# Binder variants for L-2,4-diaminobutyric acid acetyltransferase

The target is L-2,4-diaminobutyric acid acetyltransferase from Methanosarcinales.

Target sequence: MRIRAATQEDFLKVHQFTADCTPLENYPEHVYKIILRYFGDYCFIAEKNGQIVGFAMGIVPRSFPGTYFLWQIGVAPSCQMRGIGEKLLREIEEELRKKGFVRIEVTIDPVNISSQKLFENMEYQNISKKAGKTVEVKGNLAVQDYYKPGRHFMVYEKRIGQLCDS

Starting binder sequence: SEFIARMEALLEEAKEIPEEDEEEQMEVLMQMMEAFDEADEKAEEENGGEFTPEQKRERREARSIMFEIMLELPSFFFPVQ

A model of the two together, with the target as the first chain:
């Protein structure tokens, strides 16, 4: 498995790949084209034998220097039960550390149990109490109405390095 | 900078667009893309295609503002895990 940055030319392959990664959102083709055109160096493609087996995309929020916001991460269904998600995330964390990131933040839909387990197993912490007004969903703290009314999302973080000014 | 100020202005404009106004959201999206492309073209003219450290920092900030603009355009974008 090899990881590379995405480019605009990958958008159809990524769109097709995410269609198979339920419950992950499969945005329209043009969304992936735009994201990869402008944010491709923040997006990662995992390949094996020329086939995409994993995809991640994210951005850098301006309010939190050194933070990467992980927007979407997906693993091929044929790889999901083999620890590939943890391996992919670990490799992405290392690439982000090389780029100087010190923190990863992610929002998780409370109904996405697989994603919740992945990030908890990788030692991400639920910081929803710090991120806003909270509500409990299936025993987990989520931020109430995080993106819009009626949609509650758990906010997780992991520190992957330190900003050093000495 | 002039580029960052233009991106900030587009963000404030996007916040005022009704959720159902797809045409106005598309216009902001197109202006956002144009602003970014113009800034890249200017940097290429000034530096022969290499961004200075300051231009790289500015580009990172502009991309973060672009993300915030996209969140204000729900006809086209909504980030969900």
């Amino acid at each position: 498995m090899r990881i590379r940055a995405a480019t605009q030319e990958d958008f159809l392959k990524v769109h097709q790949f995410t269609a198979d990664c339920t419950p992950l959102e499969n945005y329209p083709e043009h969304v992936y084209k735009i994201i990869l055109r402008y944010f491709g160096d923040y997006c990662f493609i995992a390949e094996k034998n020329g086939q995409i087996v994993g995809f991640a995309m994210g951005i850098v929020p301006r309010s939190f220097p050194g933070t990467y916001f992980l927007w979407q991460i997906g693993v091929a269904p044929s790889c999901q039960m083999r620890g590939i998600g943890e391996k992919l995330l670990r490799e992405i964390e290392e690439e982000l550390r090389k780029k100087g990131f010190v923190r990863i933040e992610v929002t998780i839909d409370p109904v996405n149990i697989s994603s919740q387990k992945l990030f908890e197993n990788m030692e991400y912490q639920n910081i929803s109490k710090k991120a806003g007004k909270t509500v409990e969903v299936k025993g987990n703290l989520a931020v109430q109405d995080y993106y819009k009314p009626g949609r509650h999302f758990m906010v997780y973080e992991k520190r992957i390095g330190q900003l050093c000014d000495s | 900078s002039e580029f960052i100020a233009r991106m900030e202005a587009l963000l404030e404009e996007a916040k005022e667009i009704p959720e159902e106004d797809e045409e106005e959201q598309m216009e902001v999206l197109m202006q956002m893309m144009e602003a970014f492309d113009e800034a890249d073209e200017k940097a290429e003219e000034e530096n022969g295609g290499e961004f200075t450290p300051e231009q790289k920092r500015e580009r990172r900030e502009a991309r973060s503002i672009m993300f915030e603009i996209m969140l204000e355009l729900p006809s086209f974008f909504f980030p969900v895990q």

Every structure and effect described here comes from a computer prediction, and none has been measured.

## 1. F36I

Problem. The starting binder is the first parent. Its F36, in helix 2, rests against target Y38. Can isoleucine take its place?

Solution. F36I is predicted to impair binding, so the parent stays. The candidate cannot be placed reliably on the target. A shorter, branched side chain may meet the tyrosine less well than a flat ring does.

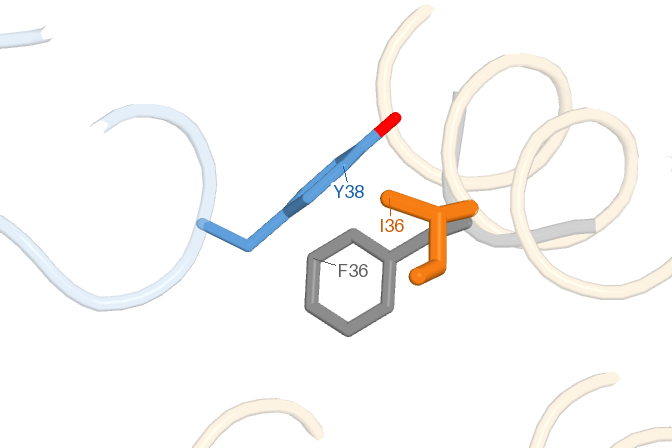
Binder F36I is laid onto the parent's pose near target Y38, with the old side chain gray, the new one orange and the target blue. In every panel, a dashed line is a polar contact in that particular model; only those that persist from model to model count as bonds in the text.

## 2. M66W

Problem. Binder M66, in helix 3, lies against target Y38 and F39. What does tryptophan do here?

Solution. M66W is computed to be unfavorable and is dropped. Its contacts are uncertain, but flexible methionine may fit beside these rings where a large, rigid indole cannot.

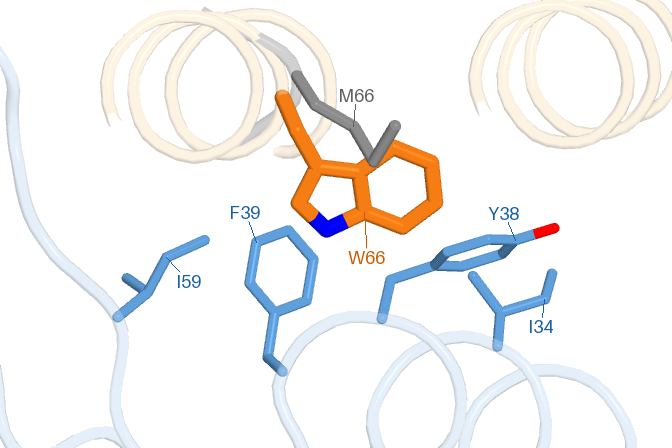
Binder M66W is shown with target I34, Y38, F39 and I59.

## 3. P18D, R63N and M70L

Problem. Binder P18, in a loop, has no lasting target contact. In helix 3, binder R63 hydrogen-bonds to the backbone of target Y38, leans on target F39 and Y42, and forms a salt bridge with target D41. Binder M70 touches target W71. How do the three mutations fare together?

Solution. This candidate is a poorer predicted binder and is set aside. It has no dependable placement. Asparagine may be too short to reach arginine's partners, though no mutation can be blamed individually.

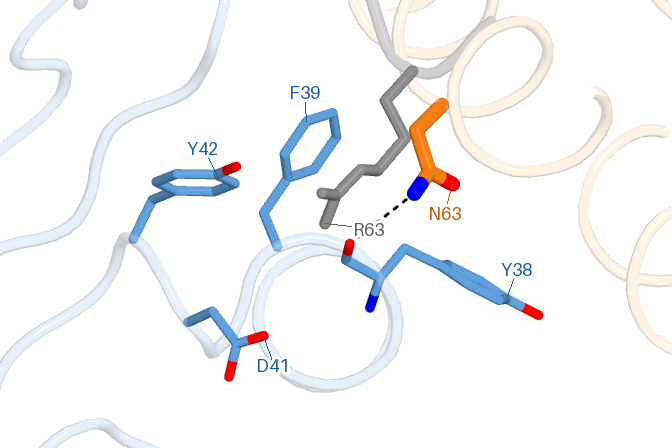
Binder R63N appears beside target Y38, F39, D41 and Y42.

## 4. E68R

Problem. Binder E68, in helix 3, forms a salt bridge with target R62. What follows from reversing its charge?

Solution. The mutation is expected to hurt binding, so glutamate remains. The modelled arrangement is unreliable, but replacing an attractive pair with neighboring positive charges is a likely cause.

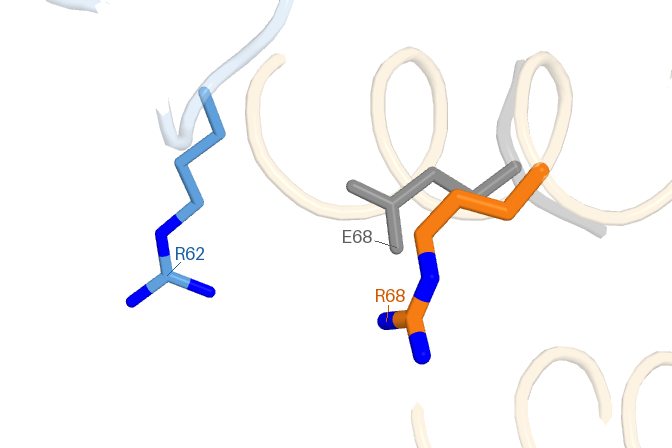
Binder E68R is drawn with target R62.

## 5. L29Y, D37I and M66Q

Problem. In helix 2, binder L29 grazes target I34, and binder D37 forms a salt bridge with target R37. Binder M66 sits against target Y38 and F39. What happens when all three change?

Solution. The combination is computed to be strongly unfavorable, and the parent stands. No trustworthy complex emerges. Added bulk at 29, lost charge at 37 and a polar amide at 66 could each contribute.

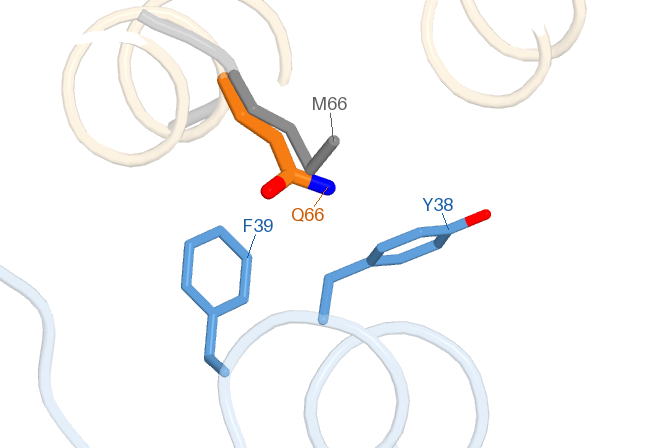
Binder M66Q is overlaid on the parent's pose beside target Y38 and F39.

## 6. D37W

Problem. Can tryptophan replace binder D37, the salt-bridge partner of target R37?

Solution. D37W gives a poorer predicted binder and is not kept. Its position on the target is unresolved. Tryptophan, like the isoleucine in candidate 5, offers the arginine no negative charge, which may explain the loss.

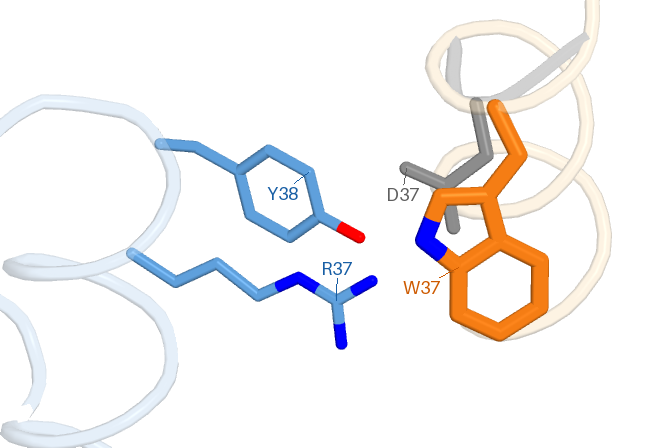
Binder D37W is laid onto the parent's pose near target R37 and Y38.

## 7. S64M, E68A and M70V

Problem. In helix 3, binder S64 hydrogen-bonds to the backbone of target V60 and touches target R62. Binder E68 pairs with that arginine, and binder M70 meets target W71. How does this set of nonpolar replacements fare?

Solution. The set is predicted to impair binding and is discarded. Its contacts cannot be read with confidence. Losing the salt bridge would fit candidate 4, but crowding at 64 or shorter reach at 70 is also possible.

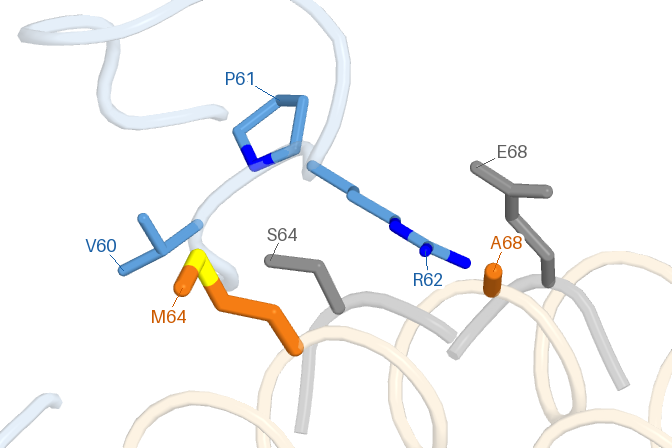
Binder S64M and E68A are shown with target V60, P61 and R62.

## 8. S64G, F67W and V80G

Problem. Binder S64 contacts target V60 and R62. Binder F67, in helix 3, nestles against target I59, F69 and W71, while binder V80, in the tail, touches target F153. What do two glycines and a larger ring do?

Solution. This candidate is a far better predicted binder and becomes the parent. Binder W67 keeps phenylalanine's partners, G64 only brushes serine's, and G80 has no steady contact. Binder D37 also comes to rest against target Y38. The indole may fill the hydrophobic patch more completely, with glycine at 64 making room, but the credit belongs to the three mutations together.

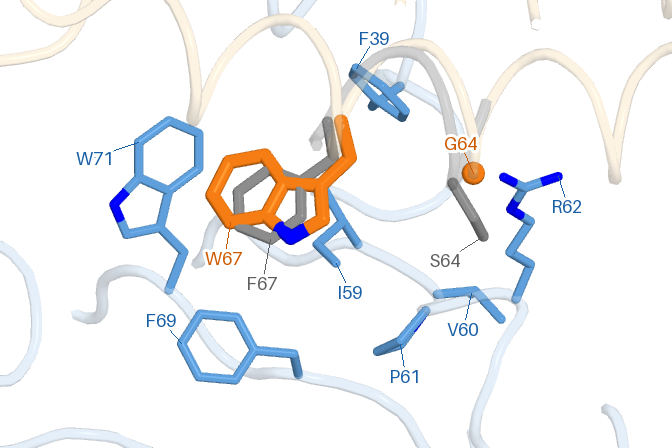
Binder F67W and S64G appear among target I59, V60, R62, F69 and W71.

## 9. M33Q, R63Q and G64A

Problem. In the new parent, M33 of helix 2 touches target I34 and Y38. Binder R63 engages target Y38, F39, D41 and Y42, and binder G64 skims target V60 and R62. What is the effect of two glutamines and an alanine?

Solution. Predicted binding is about the same, so the parent is retained. Binder Q33 keeps methionine's partners, and A64 meets target R62. Binder Q63 loses target D41 and Y42 but preserves the hydrogen bond to the Y38 backbone and the contact with F39. In the tail, binder F76 gains a backbone hydrogen bond to target H30, while binder F78 gains one to target K148 and touches target W71. These gains may offset the losses, or the salt bridge may matter little.

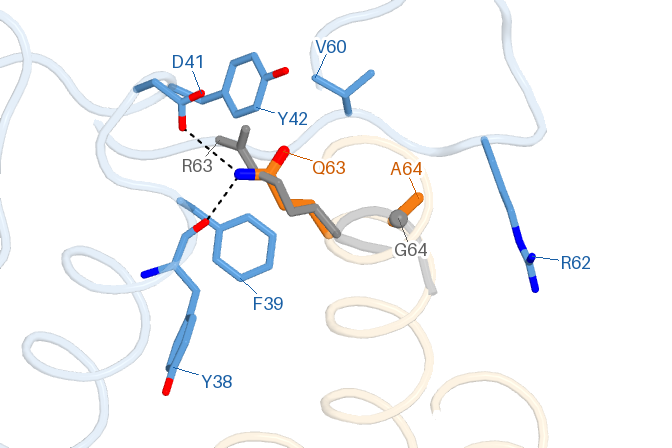
Binder R63Q and G64A are drawn with target Y38, F39, D41, Y42, V60 and R62.

## 10. E19P

Problem. Binder E19 sits in a loop without persistent target contact. Does proline there matter?

Solution. The mutation is computed to be roughly neutral and is not adopted. Proline also makes no steady contact, which probably explains the tolerance. Elsewhere, binder M70 loses touch with target F39.

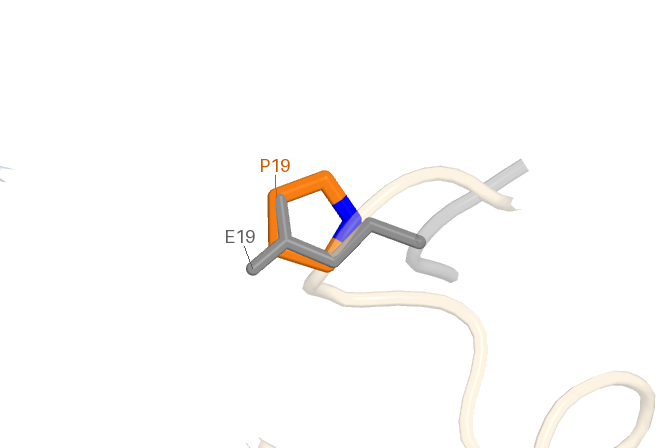
Binder E19P is shown with no target residue close enough to draw.

## 11. F78Q

Problem. Binder F78, in the tail, lies against target K148. What happens when its ring gives way to an amide?

Solution. Little change in binding is expected, and the parent stays. The backbone of binder Q78 hydrogen-bonds to target Y27. Binder M70 gains target I34 and binder F77 gains target W71, while binder M66 and M70 lose target F39. The interface seems to trade contacts of similar worth.

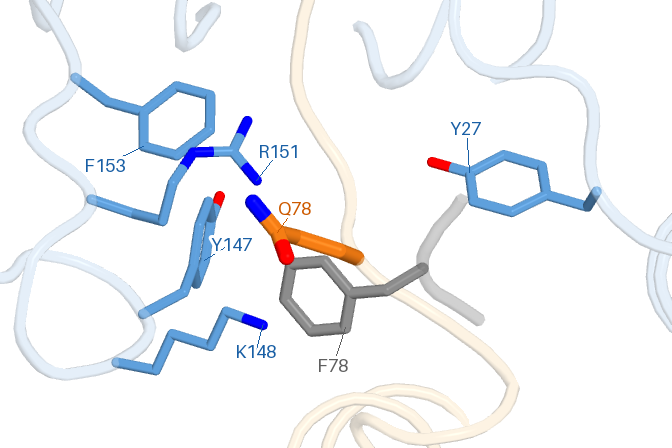
Binder F78Q, with the parent laid onto the new pose, appears near target Y27, Y147, K148, R151 and F153.

## 12. R63N, W67K and F78G

Problem. Binder R63 contacts target Y38, F39, D41 and Y42; binder W67 covers target I59, F69 and W71; and binder F78 touches target K148. How does replacing all three turn out?

Solution. The mutations are predicted to impair binding severely and are dropped. The complex is too uncertain to interpret. Since position 78 tolerates glutamine, suspicion falls more on 63 and 67, although glycine could also loosen the tail.

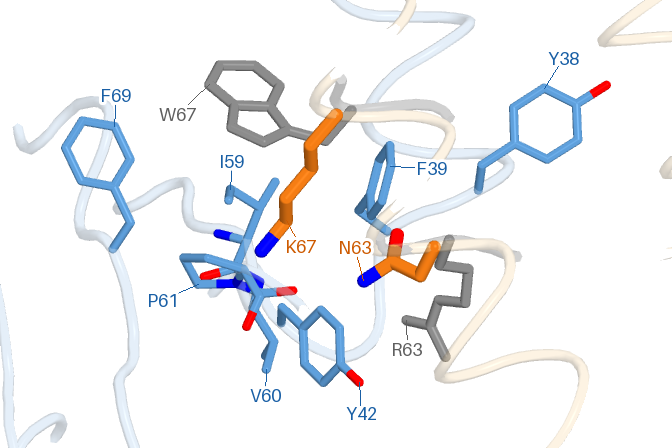
Binder R63N and W67K are overlaid on the parent's pose near target Y38, F39, Y42, I59 and F69.

## 13. W67K

Problem. What does lysine alone do in place of binder W67, against target I59, F69 and W71?

Solution. W67K is expected to hurt greatly, so tryptophan stays. No reliable binding geometry is found. Lysine probably sacrifices broad ring contact while bringing a charge into nonpolar surroundings. This mutation could by itself account for candidate 12.

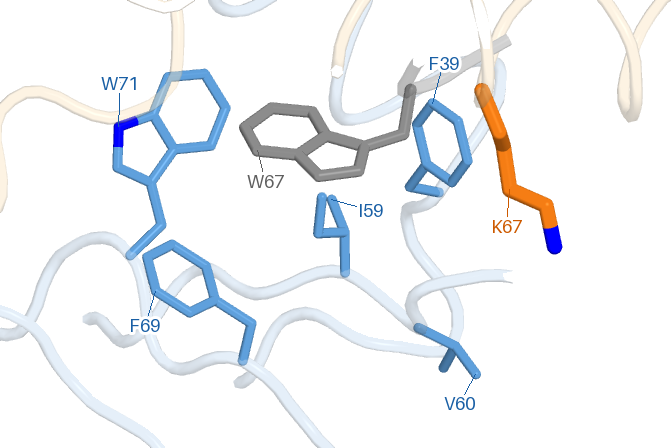
Binder W67K is shown with target F39, I59, V60, F69 and W71.

## 14. R63W

Problem. Binder R63 makes polar bonds to target Y38 and D41 while lying along target F39 and Y42. How does tryptophan suit this mixed site?

Solution. The candidate is a far poorer predicted binder and is rejected. Its placement is doubtful. A rigid indole probably cannot offer the target backbone a hydrogen bond as the flexible arginine and glutamine do.

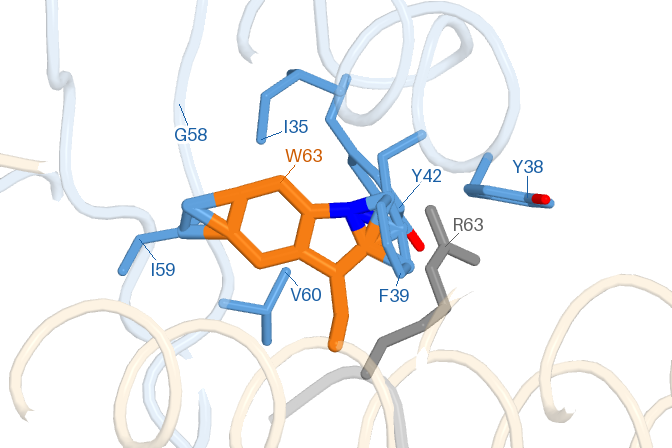
Binder R63W appears among target I35, Y38, F39, Y42, G58, I59 and V60.

## 15. L29V

Problem. In the parent, L29 of helix 2 rests on target I34. What comes of shortening it to valine?

Solution. L29V is predicted to improve binding, and this candidate becomes the parent. Valine only grazes target I34. Elsewhere, backbone hydrogen bonds appear from binder M33 to target Y38 and from binder F76 to target H30, and binder F78 reaches target W71. Binder M70 loses target F39, and binder F77 loses target V31. The smaller side chain may let the binder settle differently, but the local contact does not explain the gain.

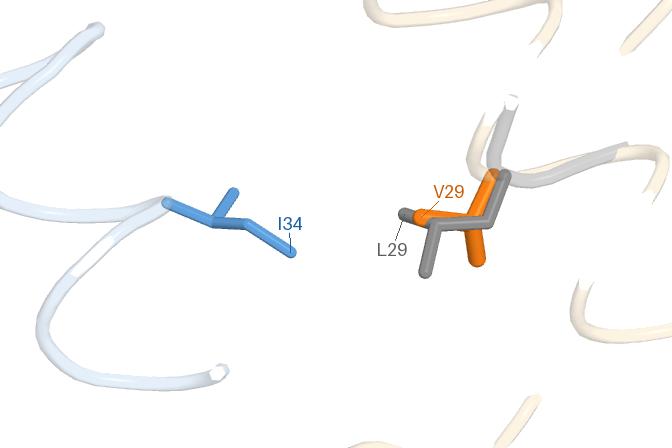
Binder L29V is drawn beside target I34.

## 16. P74F

Problem. Binder P74, in the loop after helix 3, makes glancing contact with target Y147. What does phenylalanine do there?

Solution. P74F is computed to be unfavorable and is not carried forward. The ring finds no steady partner, and the binder shifts. Binder F77 gains target Y27 and V31, and binder F78 gains target K148, but binder M70 loses target W71 and binder F76 loses its hold on target H30. Proline's rigidity may help position the tail.

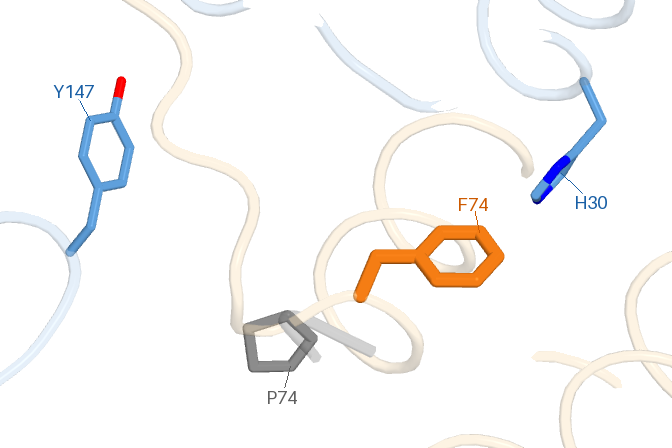
Binder P74F is shown with target H30 and Y147.

## 17. E61D, R63W and Q81M

Problem. Binder E61, in helix 3, forms a salt bridge with target R62. Binder R63 still engages target Y38, F39, D41 and Y42, and the binder's terminal Q81 brushes target E25 and R151. How do these mutations fare together?

Solution. They are expected to hurt binding greatly, leaving the parent in place. Binder D61 loses the salt bridge, and M81 merely skims target K148. Binder W63 lies against target F39, G58, I59 and V60 without arginine's polar bonds. Binder R59 and R60 gain hydrogen bonds to the target's Y38 backbone and Y42, respectively, but binder M66 loses target Y38 and binder F77 loses target I34. Candidate 14 suggests that R63W is enough to explain the result.

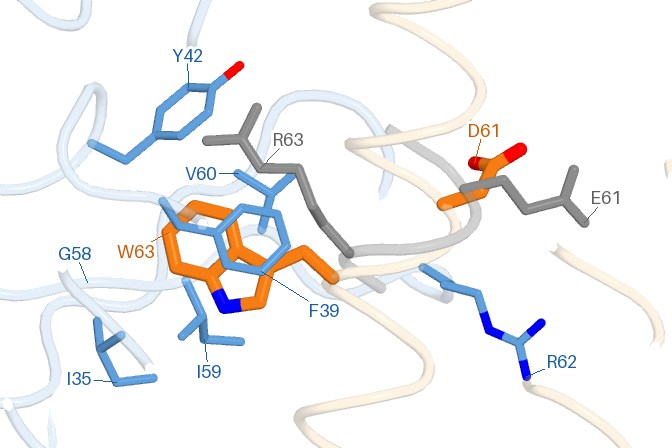
Binder R63W and E61D appear with target F39, Y42, G58, I59, V60 and R62.

## What the predictions favor

Candidate 15 is the best of the series. It carries L29V, S64G, F67W and V80G and is a far better predicted binder than the start, with a confidently modelled interface.

Final binder sequence: SEFIARMEALLEEAKEIPEEDEEEQMEVVMQMMEAFDEADEKAEEENGGEFTPEQKRERREARGIMWEIMLELPSFFFPGQ

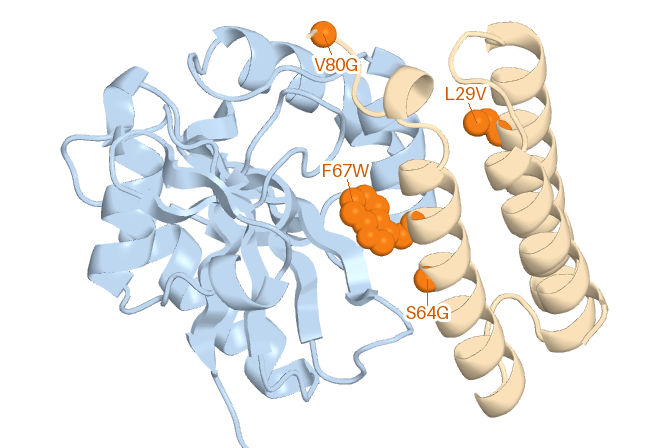
The whole final complex shows the target in pale blue, the binder in pale orange and the side chains that differ from the start as orange spheres.

The predictions favor a large aromatic residue at binder position 67, against target I59, F69 and W71. The best design has tryptophan there, together with glycines at 64 and 80. Around target Y38 and F39, they favor phenylalanine at binder position 36, flexible methionine at 66 and a long, slender hydrogen-bond donor at 63. Arginine fills that last role, and glutamine is tolerated in one combination.

Acidic binder residues suit the target's arginines: D37 pairs with target R37, and E68, joined by E8 and E61, pairs with target R62. Valine is preferred to leucine at binder position 29, and proline to phenylalanine at 74. Positions 19 and 78 each accept a substitution with little predicted effect.

The changes to avoid in the binder, according to these predictions, are lysine at 67, tryptophan at 63 or 66, isoleucine at 36, and replacement of the acids at 37 and 68.